The target is TabA, a toxin-antitoxin biofilm protein from Acidaminococcaceae, though the sequence used here may be only one domain of it. The binding site spans several strands and their neighboring loops, with a largely hydrophobic patch beside a more polar, charged region.

Target sequence: MISTSIERIDEILPYISGKLAKALQYIKENDFAMWANGEYEIDGRDIFARVNTYETEPNTNRKPEKHFDYIDIQILVIGSESIGYCPVTDKFVVTEDKAKTDDVVFYKETYKENFITLHPGDIGIFFPWEVHRPNCNCGDIALPVKKVVVKVRADK

Starting minibinder, 69 residues: MSPDIQELFRELVELARNSDMDDDELVEYFLKEAKKRGLSEPAIDVLFELLDIIIARRNGKSPKNDKFH

Predicted starting complex, target first:
């Protein structure tokens, strides 16, 4: 997991290459904040964006999930959200397998999960070797959020 | 991100939770403040979607979250 913000992308770019660097440069140069909900191609299916509005939930209502083909660049636009994350292990029990249809599997529970809170302009980058638990309350109360997720095709 | 959008969002959440405004009064407040602050039409549309979520929560409903993978 890499934590940054829209205004701090330049700090990480020297350490990043390939499609991930291209996506981060696009994010730096373009304003997604007021895009309507939907899906948008940035570089065909190698880099695309999903824009959503929703309400956060208690951690216990959120299932941890993992992707295979794509890296998630999660950009918080309005509201606040906590996201759990940890490395995937063979000890995690899959509860729902949508890998072929949706590039996602869900797990029953995690081990040694950490949490990051995203505020407006904050970015979390989650890799295919990581389980993440999105849409968690950052406090005791559910909040509306607007979030942009840029999907970057992982090599291999 | 415009500070006006973030500030108006926070105000709407606060008013929905802690004031005597009904749903119509809350919408009227939003539209008046959006115009006063010169928010763009896309910004107004985004805040309207979020206001619908705020109102639904206040009325004991949560929107269906089905687009997050």
């Amino acid at each position: 997991m890499i934590s940054t913000s829209i205004e701090r992308i330049d700090e990480i770019l020297p350490y990043i290459s390939g499609k991930l660097a291209k996506a981060l440069q696009y994010i730096k140069e373009n304003d997604f904040a007021m895009w309507a909900n939907g899906e948008y191609e940035i570089d065909g299916r190698d880099i695309f964006a999903r824009v959503n509005t929703y309400e956060t939930e208690p951690n216990t209502n959120r299932k941890p999930e993992k992707h295979f083909d794509y890296i998630d660049i999660q950009i918080l636009v309005i509201g606040s959200e906590s996201i759990g994350y940890c490395p995937v292990t063979d000890k995690f029990v899959v509860t729902e397998d949508k890998a072929k249809t949706d590039d996602v599997v869900f797990y029953k529970e995690t081990y040694k999960e950490n949490f990051i809170t995203l505020h407006p302009g904050d970015i979390g980058i989650f890799f295919p070797w990581e389980v993440h638990r999105p849409n968690c309350n950052c406090g005791d109360i559910a909040l509306p959020v607007k979030k942009v997720v840029v999907k970057v095709r992982a090599d291999k | 991100m415009s500070p006006d959008i973030q500030e108006l969002f926070r105000e709407l959440v606060e008013l929905a939770r802690n004031s005597d405004m009904d749903d119509d009064e809350l919408v009227e407040y939003f539209l008046k403040e959006a115009k006063k602050r010169g928010l763009s039409e896309p910004a107004i549309d985004v805040l309207f979607e979020l206001l619908d979520i705020i109102i639904a929560r206040r009325n004991g409903k949560s929107p269906k979250n089905d687009k997050f993978h």

All structures here are computed models, and all binding outcomes are predictions drawn from them, not measurements.

At the start, binder Ile5 and Phe9 in helix 1, with Val46, Leu50, Ile53 and Ile54 in helix 3, cover the patch around target Met34, Ile78 and Pro144. Binder Gln6, Arg17, Glu49 and Arg57 add polar contacts. The binder's C-terminal loop runs past target Tyr54 toward Phe106.

Round 1. S2R against TabA: predicted favorable. In the binder's N-terminal loop, Ser2 has no lasting contact, while Arg2 grazes target Met34. Binder Met1 also gains target Ile6 and Gly121, and binder Gln6 gains target Ile78, so the benefit may come from a better-seated N-terminus. The variant becomes the working design.

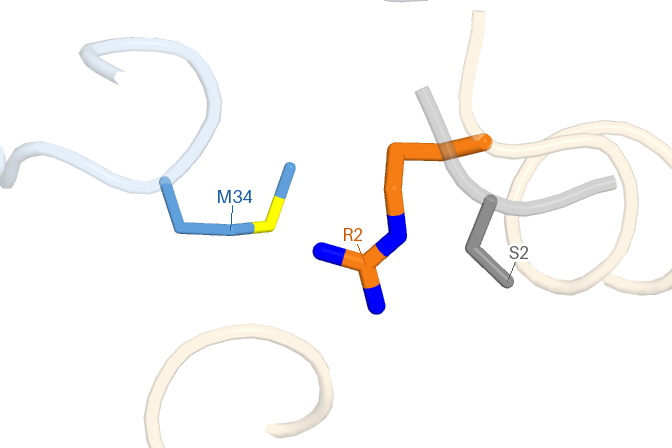
S2R beside target Met34, with the old side chain in gray, the new one in orange and target residues in blue. In every panel, a dashed line is a polar contact in that particular model; the discussion ignores those that don't recur across predictions.

Round 2. V46T + F68Y on the target: probable improvement in predicted binding. In helix 3, Thr46 keeps valine's contacts with target Met34 and Lys146 and adds a hydrogen bond to that lysine, supplying a hydroxyl with little change in shape. The ring at loop position 68 moves from target Phe106 to Asn52. Neither edit can be credited alone, and both are carried forward.

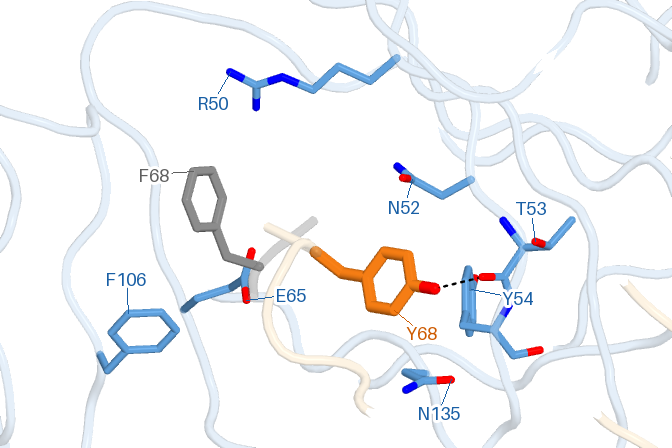
F68Y among target residues including Asn52, Tyr54 and Phe106.

Round 3. The edit under evaluation is E49G, and the result is predicted to bind about as tightly as the working design. Glu49 in helix 3 hydrogen-bonds to target Asn37 and Thr53, and glycine loses both bonds. They seem to add little net benefit, perhaps because water serves those groups equally well. Glu49 stays.

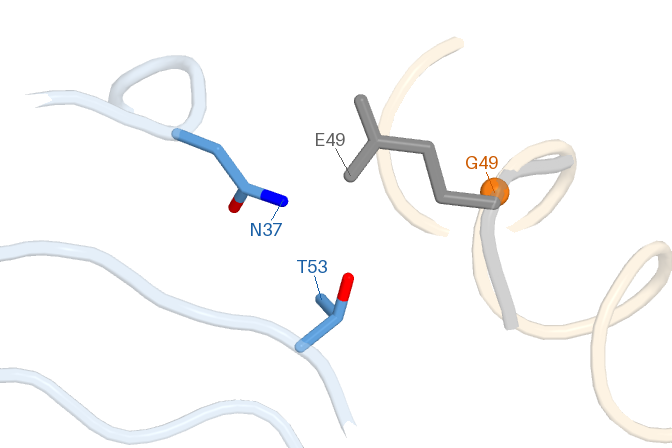
E49G with target Asn37 and Thr53.

Round 4. The R2I + R57N variant is predicted to bind the target far worse. Ile2 leaves target Met34 for Pro120 and Gly121. In helix 3, Asn57 replaces the salt bridge to target Glu55 with a neutral hydrogen bond, and binder Pro63 loses that glutamate. Losing the charge pair may hurt, but the helpful Arg2 disappears at the same time. Both edits are dropped.

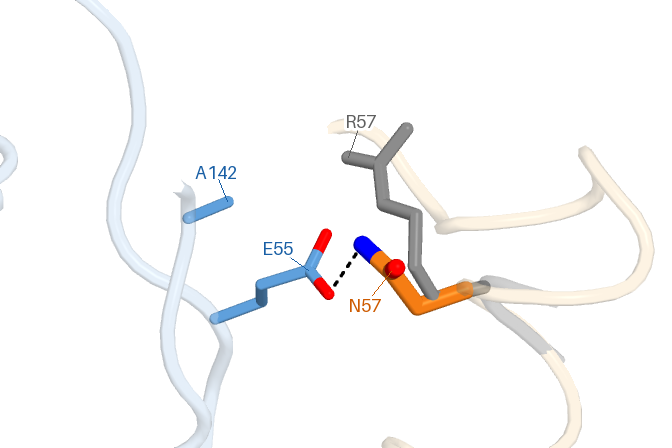
R57N with target Glu55 and Ala142.

Round 5. In predicted binding, the F9W + R57H variant is essentially unchanged. Trp9 in helix 1 keeps target Ile78 and Pro144 but gives up Gly79 and Leu143, so the larger ring reaches no new partner. His57 hydrogen-bonds to target Glu55, which suggests that the salt bridge is not indispensable. The working design stands.

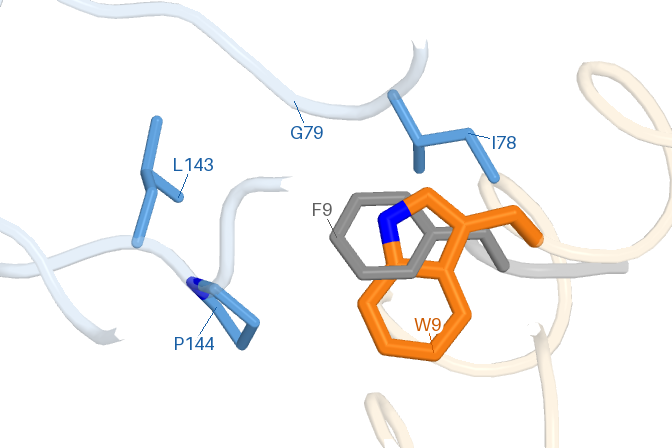
F9W with target Ile78, Gly79, Leu143 and Pro144.

Round 6. The binder receives A43I + Y68L, and the predicted outcome for binding is a decline. Ile43 in helix 3 presses against target Met34, which alanine only brushes, while binder Thr46 loses that methionine. Leu68 retains just a trace of tyrosine's contact with target Asn52. Either competition for Met34 or the missing ring could be responsible. Neither edit is kept.

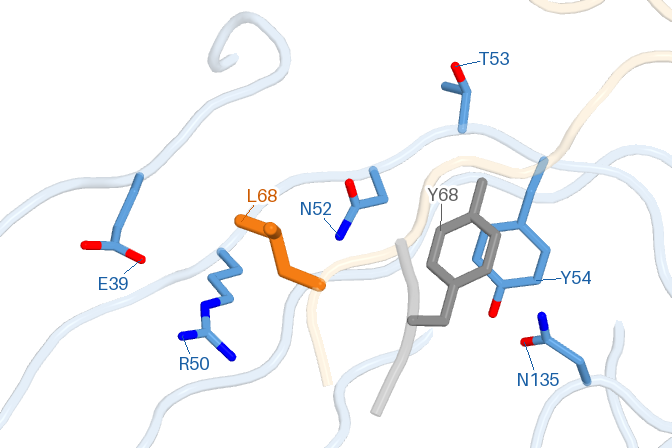
Y68L among target residues including Arg50, Asn52 and Tyr54.

Round 7. A43P + Y68I against TabA: no predicted effect. Pro43 also makes fuller contact with target Met34, and Ile68 moves from target Asn52 to Asp102 and Val104. Binder Asn65 and His69 both gain target Tyr54. The loop appears able to rearrange around a nonaromatic residue at 68. The working design is retained.

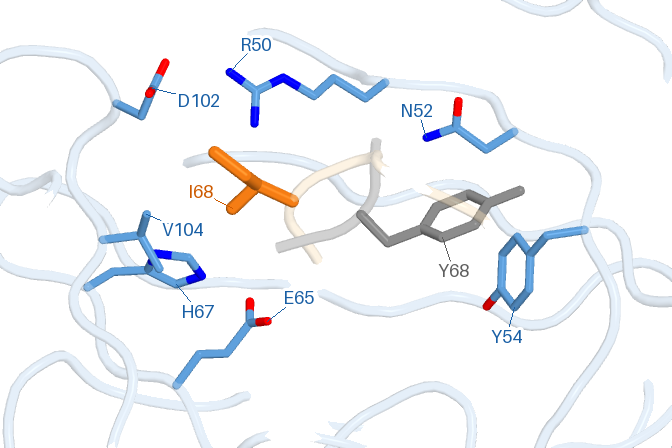
Y68I among target residues including Asn52, Asp102 and Val104.

Round 8. Q6E + R17D on the target: probable impairment, predicted to be large. In helix 1, Gln6 and Arg17 hydrogen-bond to the backbone of target Val77 and Ala142, respectively. Glu6 keeps only glancing contacts, and Asp17 has no steady partner. Carboxylates cannot donate hydrogen bonds to backbone carbonyls, a plausible cause, although each edit's share is unknown. Both are discarded.

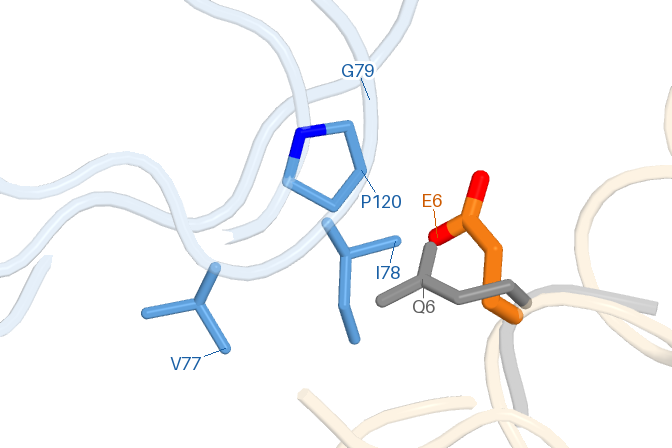
Q6E with target Val77, Ile78, Gly79 and Pro120.

Round 9. The edit under evaluation is L50R, and the result is a far looser predicted binder than the working design. Leu50 in helix 3 nestles among target Thr53, Ile78, Pro144 and Val145. The variant cannot be placed reliably on the target, so its contacts are unknown. A long, charged side chain probably cannot fit this mostly nonpolar site. Leu50 stays.

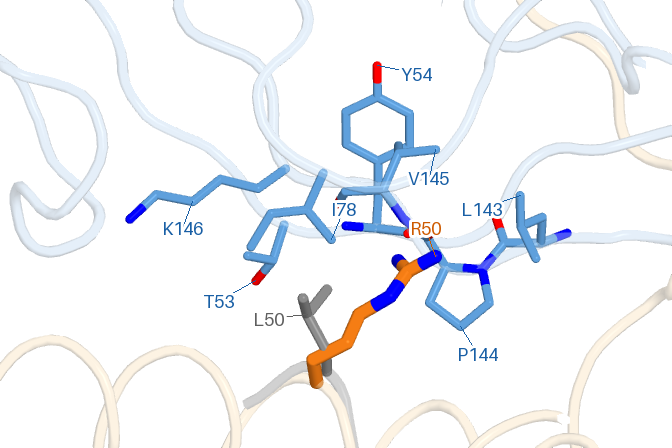
L50R laid onto the earlier design's pose, with target residues including Thr53, Ile78, Pro144 and Val145.

Round 10. The M1T + N65W variant is predicted to bind worse. Thr1 loses methionine's hold on target Ile6, Val77 and Gly121. In the C-terminal loop, Trp65 lies against target Asn52 and Tyr54, giving up asparagine's hydrogen bonds to target Glu57 and the Glu55 backbone. A new salt bridge from binder Arg2 to target Asp31 apparently does not make up the difference. The pair is dropped.

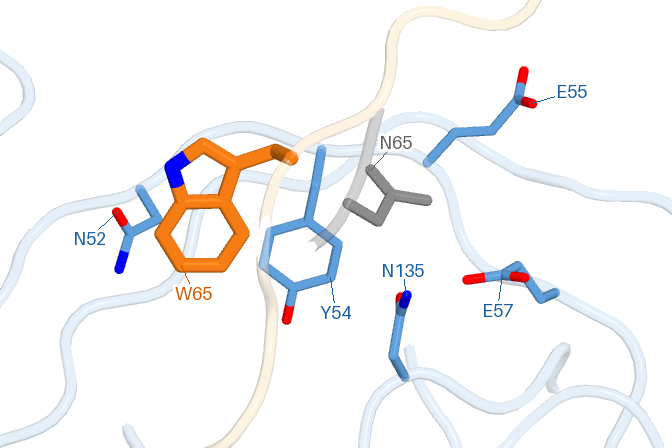
N65W among target residues including Asn52, Tyr54, Glu55 and Glu57.

Round 11. In predicted binding, the T46I + H69R variant is severely impaired. Ile46 still touches target Met34 and Lys146 but cannot hydrogen-bond to the lysine. The binder's terminal His69 sits loosely in a polar region, whereas Arg69 bonds through its backbone to target Arg50 and brings its positive charge close to target Lys98. Both the lost hydroxyl and the repulsion could contribute. Neither edit is kept.

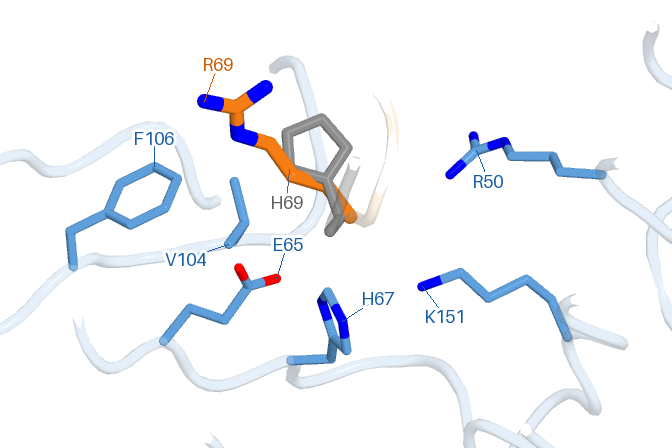
H69R among target residues including Arg50, Glu65 and Lys151.

Round 12. The binder receives R17V + Y68N, and the computed outcome is a decline in binding. Val17 loses the bond to the backbone of target Ala142 and only skims Ile141. Asn68 trades firm contact with target Asn52 for scattered light touches, and binder Phe9 loses target Gly79 and Leu143. Several small losses may be adding up. The working design stands.

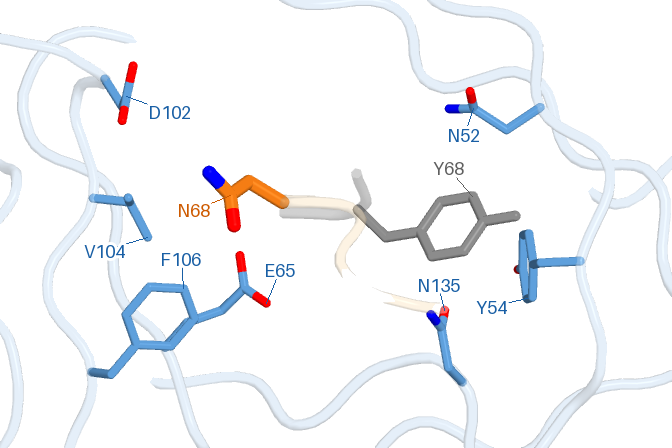
Y68N among target residues including Asn52, Asp102, Val104 and Phe106.

Round 13. R57H + N65H against TabA: no appreciable effect predicted. His57 again exchanges the salt bridge with target Glu55 for a hydrogen bond. His65 loses asparagine's bonds to target Glu55 and Glu57, while binder Ser62 picks up a bond to Glu55, possibly compensating. The edits are not carried forward.

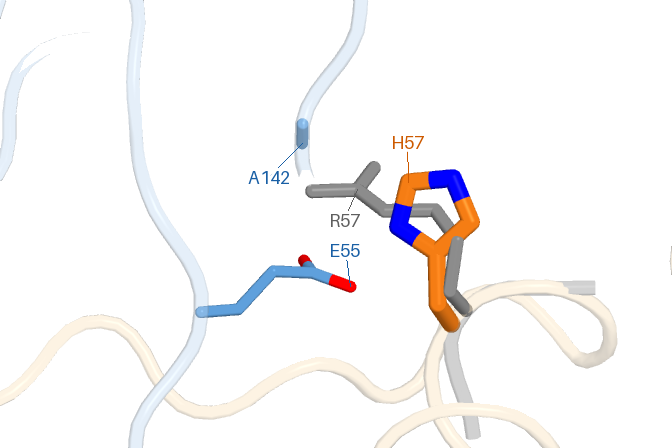
R57H with target Glu55 and Ala142.

Round 14. R17Y + H69S on the target: probably a wash for predicted binding. Tyr17 rests on target Ile141 instead of bonding to Ala142. The small Ser69 hydrogen-bonds to target Lys147, touches Pro134 and bonds through its own backbone to target Glu65, His67 and His132. However, binder Phe9 loses target Leu143 and binder Leu50 loses target Val145, which may offset those gains. The working design is retained.

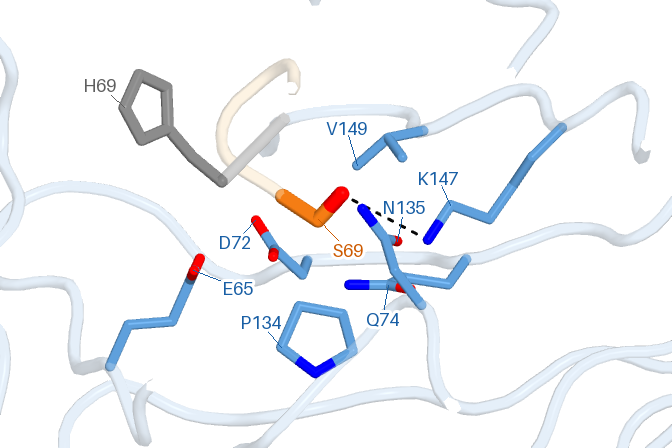
H69S among target residues including Glu65, Pro134 and Lys147.

Round 15. The pair under evaluation is A43M + P63N, and the result is predicted to bind more loosely than the working design. Met43 makes fuller contact with target Met34, but Asn63 in the loop loses proline's contact with target Glu55. Binder Phe9 and Val13 also part from target Leu143. The same losses are tolerated in round 13, so contacts alone do not explain the decline. Both edits are dropped.

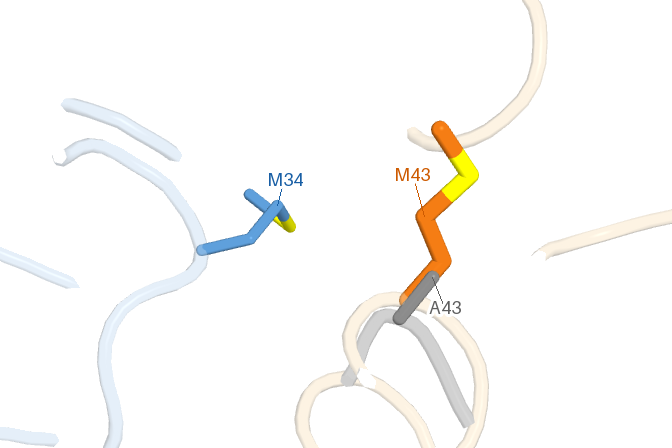
A43M beside target Met34.

Round 16. The N65Y + Y68S variant is expected to bind about as well as the working design. Tyr65 exchanges asparagine's hydrogen bonds for contact with target Tyr54, and Ser68 shifts from target Asn52 to Val104 and Phe106. The backbone of binder His69 gains bonds to target Glu65 and His132. Again the loop seems to find an equivalent arrangement, and neither edit is adopted.

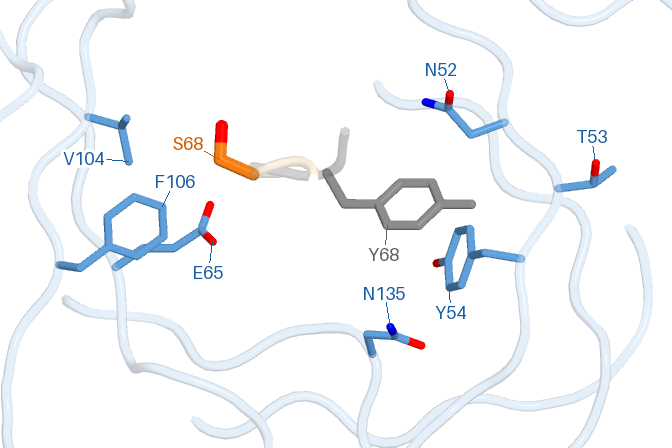
Y68S among target residues including Asn52, Val104 and Phe106.

Round 17. In predicted binding, the N65T + H69R variant is about unchanged. Thr65 loses asparagine's bonds and only grazes target Tyr54. Arg69 now forms a salt bridge with target Glu65, touches Phe106 and bonds through its backbone to target Arg50 and Lys151, despite lying near target Arg62. This points toward T46I as the problem in round 11, though the arginine sits differently in the two models. The working design stands.

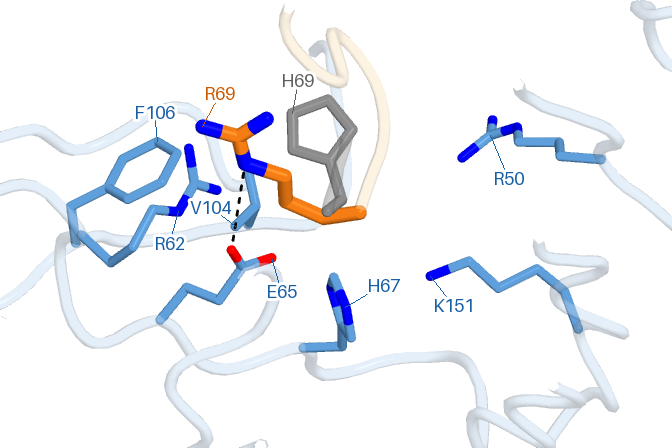
H69R among target residues including Arg50, Arg62, Glu65 and Phe106.

Round 18. The binder receives I54L + K67I, and the predicted outcome for binding is an improvement. Leu54 in helix 3 touches target Pro144, as isoleucine does. In the loop, Lys67 has no stable partner, whereas Ile67 settles against target Asn52 and Tyr54. Binder Tyr68 also gains a hydrogen bond to target Lys98 and contacts with target Asp102 and Phe106. A hydrophobic anchor may help position the loop, but the two edits are not separated. Both enter the working design.

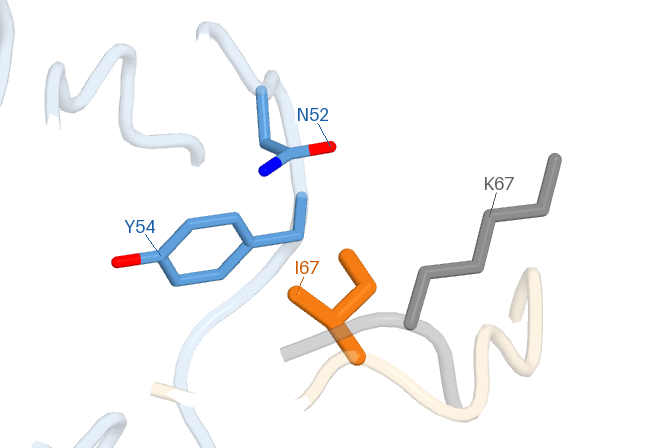
K67I with target Asn52 and Tyr54.

Round 19. Q6Y + T46W against TabA: predicted strongly unfavorable. Tyr6 keeps target Pro120 but loses the bond to the Val77 backbone. Trp46 reaches target Ile78 and bonds to the backbone of target Ala33, giving up Met34 and the hydrogen bond to Lys146. Binder Met1 and Ile5 lose contacts too, suggesting that the bulky rings displace the start of helix 1. Both edits are discarded.

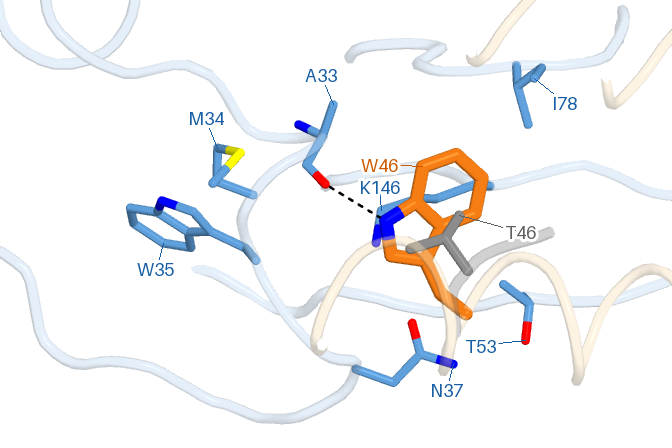
T46W among target residues including Ala33, Met34, Ile78 and Lys146.

The best design overall is the one from round 18, carrying S2R + V46T + I54L + K67I + F68Y. It is predicted to bind far better than the start, and its interface is modeled with confidence.

Final sequence: MRPDIQELFRELVELARNSDMDDDELVEYFLKEAKKRGLSEPAIDTLFELLDILIARRNGKSPKNDIYH

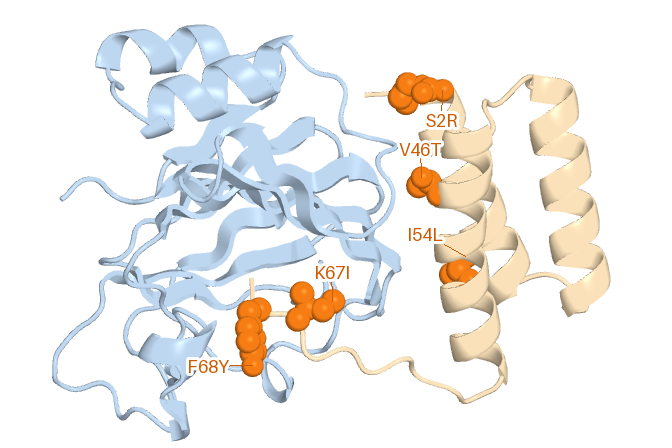
The whole final complex, with the target in pale blue, the binder in pale orange and the side chains that differ from the start as orange spheres.

The predictions favor a binder that covers target Met34, Ile78, Leu143 and Pro144 with a hydrophobic face, here built from binder Ile5, Phe9, Val13, Leu50, Ile53 and Leu54. Position 50 gives the clearest evidence, since arginine there is enough to cause a large predicted loss. Around that face, the favored binder residues are hydrogen-bond partners of modest size: glutamine at 6 for the target Val77 backbone, and threonine at 46 for target Lys146. Every variant replacing either fares far worse, though always with another edit present. Arginine helps at binder position 2, and either arginine or histidine at 57 suits target Glu55.

In the binder's C-terminal loop, the favored combination is a hydrophobic residue at 67 against target Tyr54 and tyrosine at 68 near target Lys98 and Phe106. Binder positions 65, 68 and 69 each tolerate several side chains, and extra contacts there do not reliably improve predicted binding. Neither does extra bulk at 43. The predictions argue against charge at binder position 50 and, on the evidence of paired edits, against acids at 6 and 17, large rings at 6 and 46, and removing the hydroxyl of Thr46.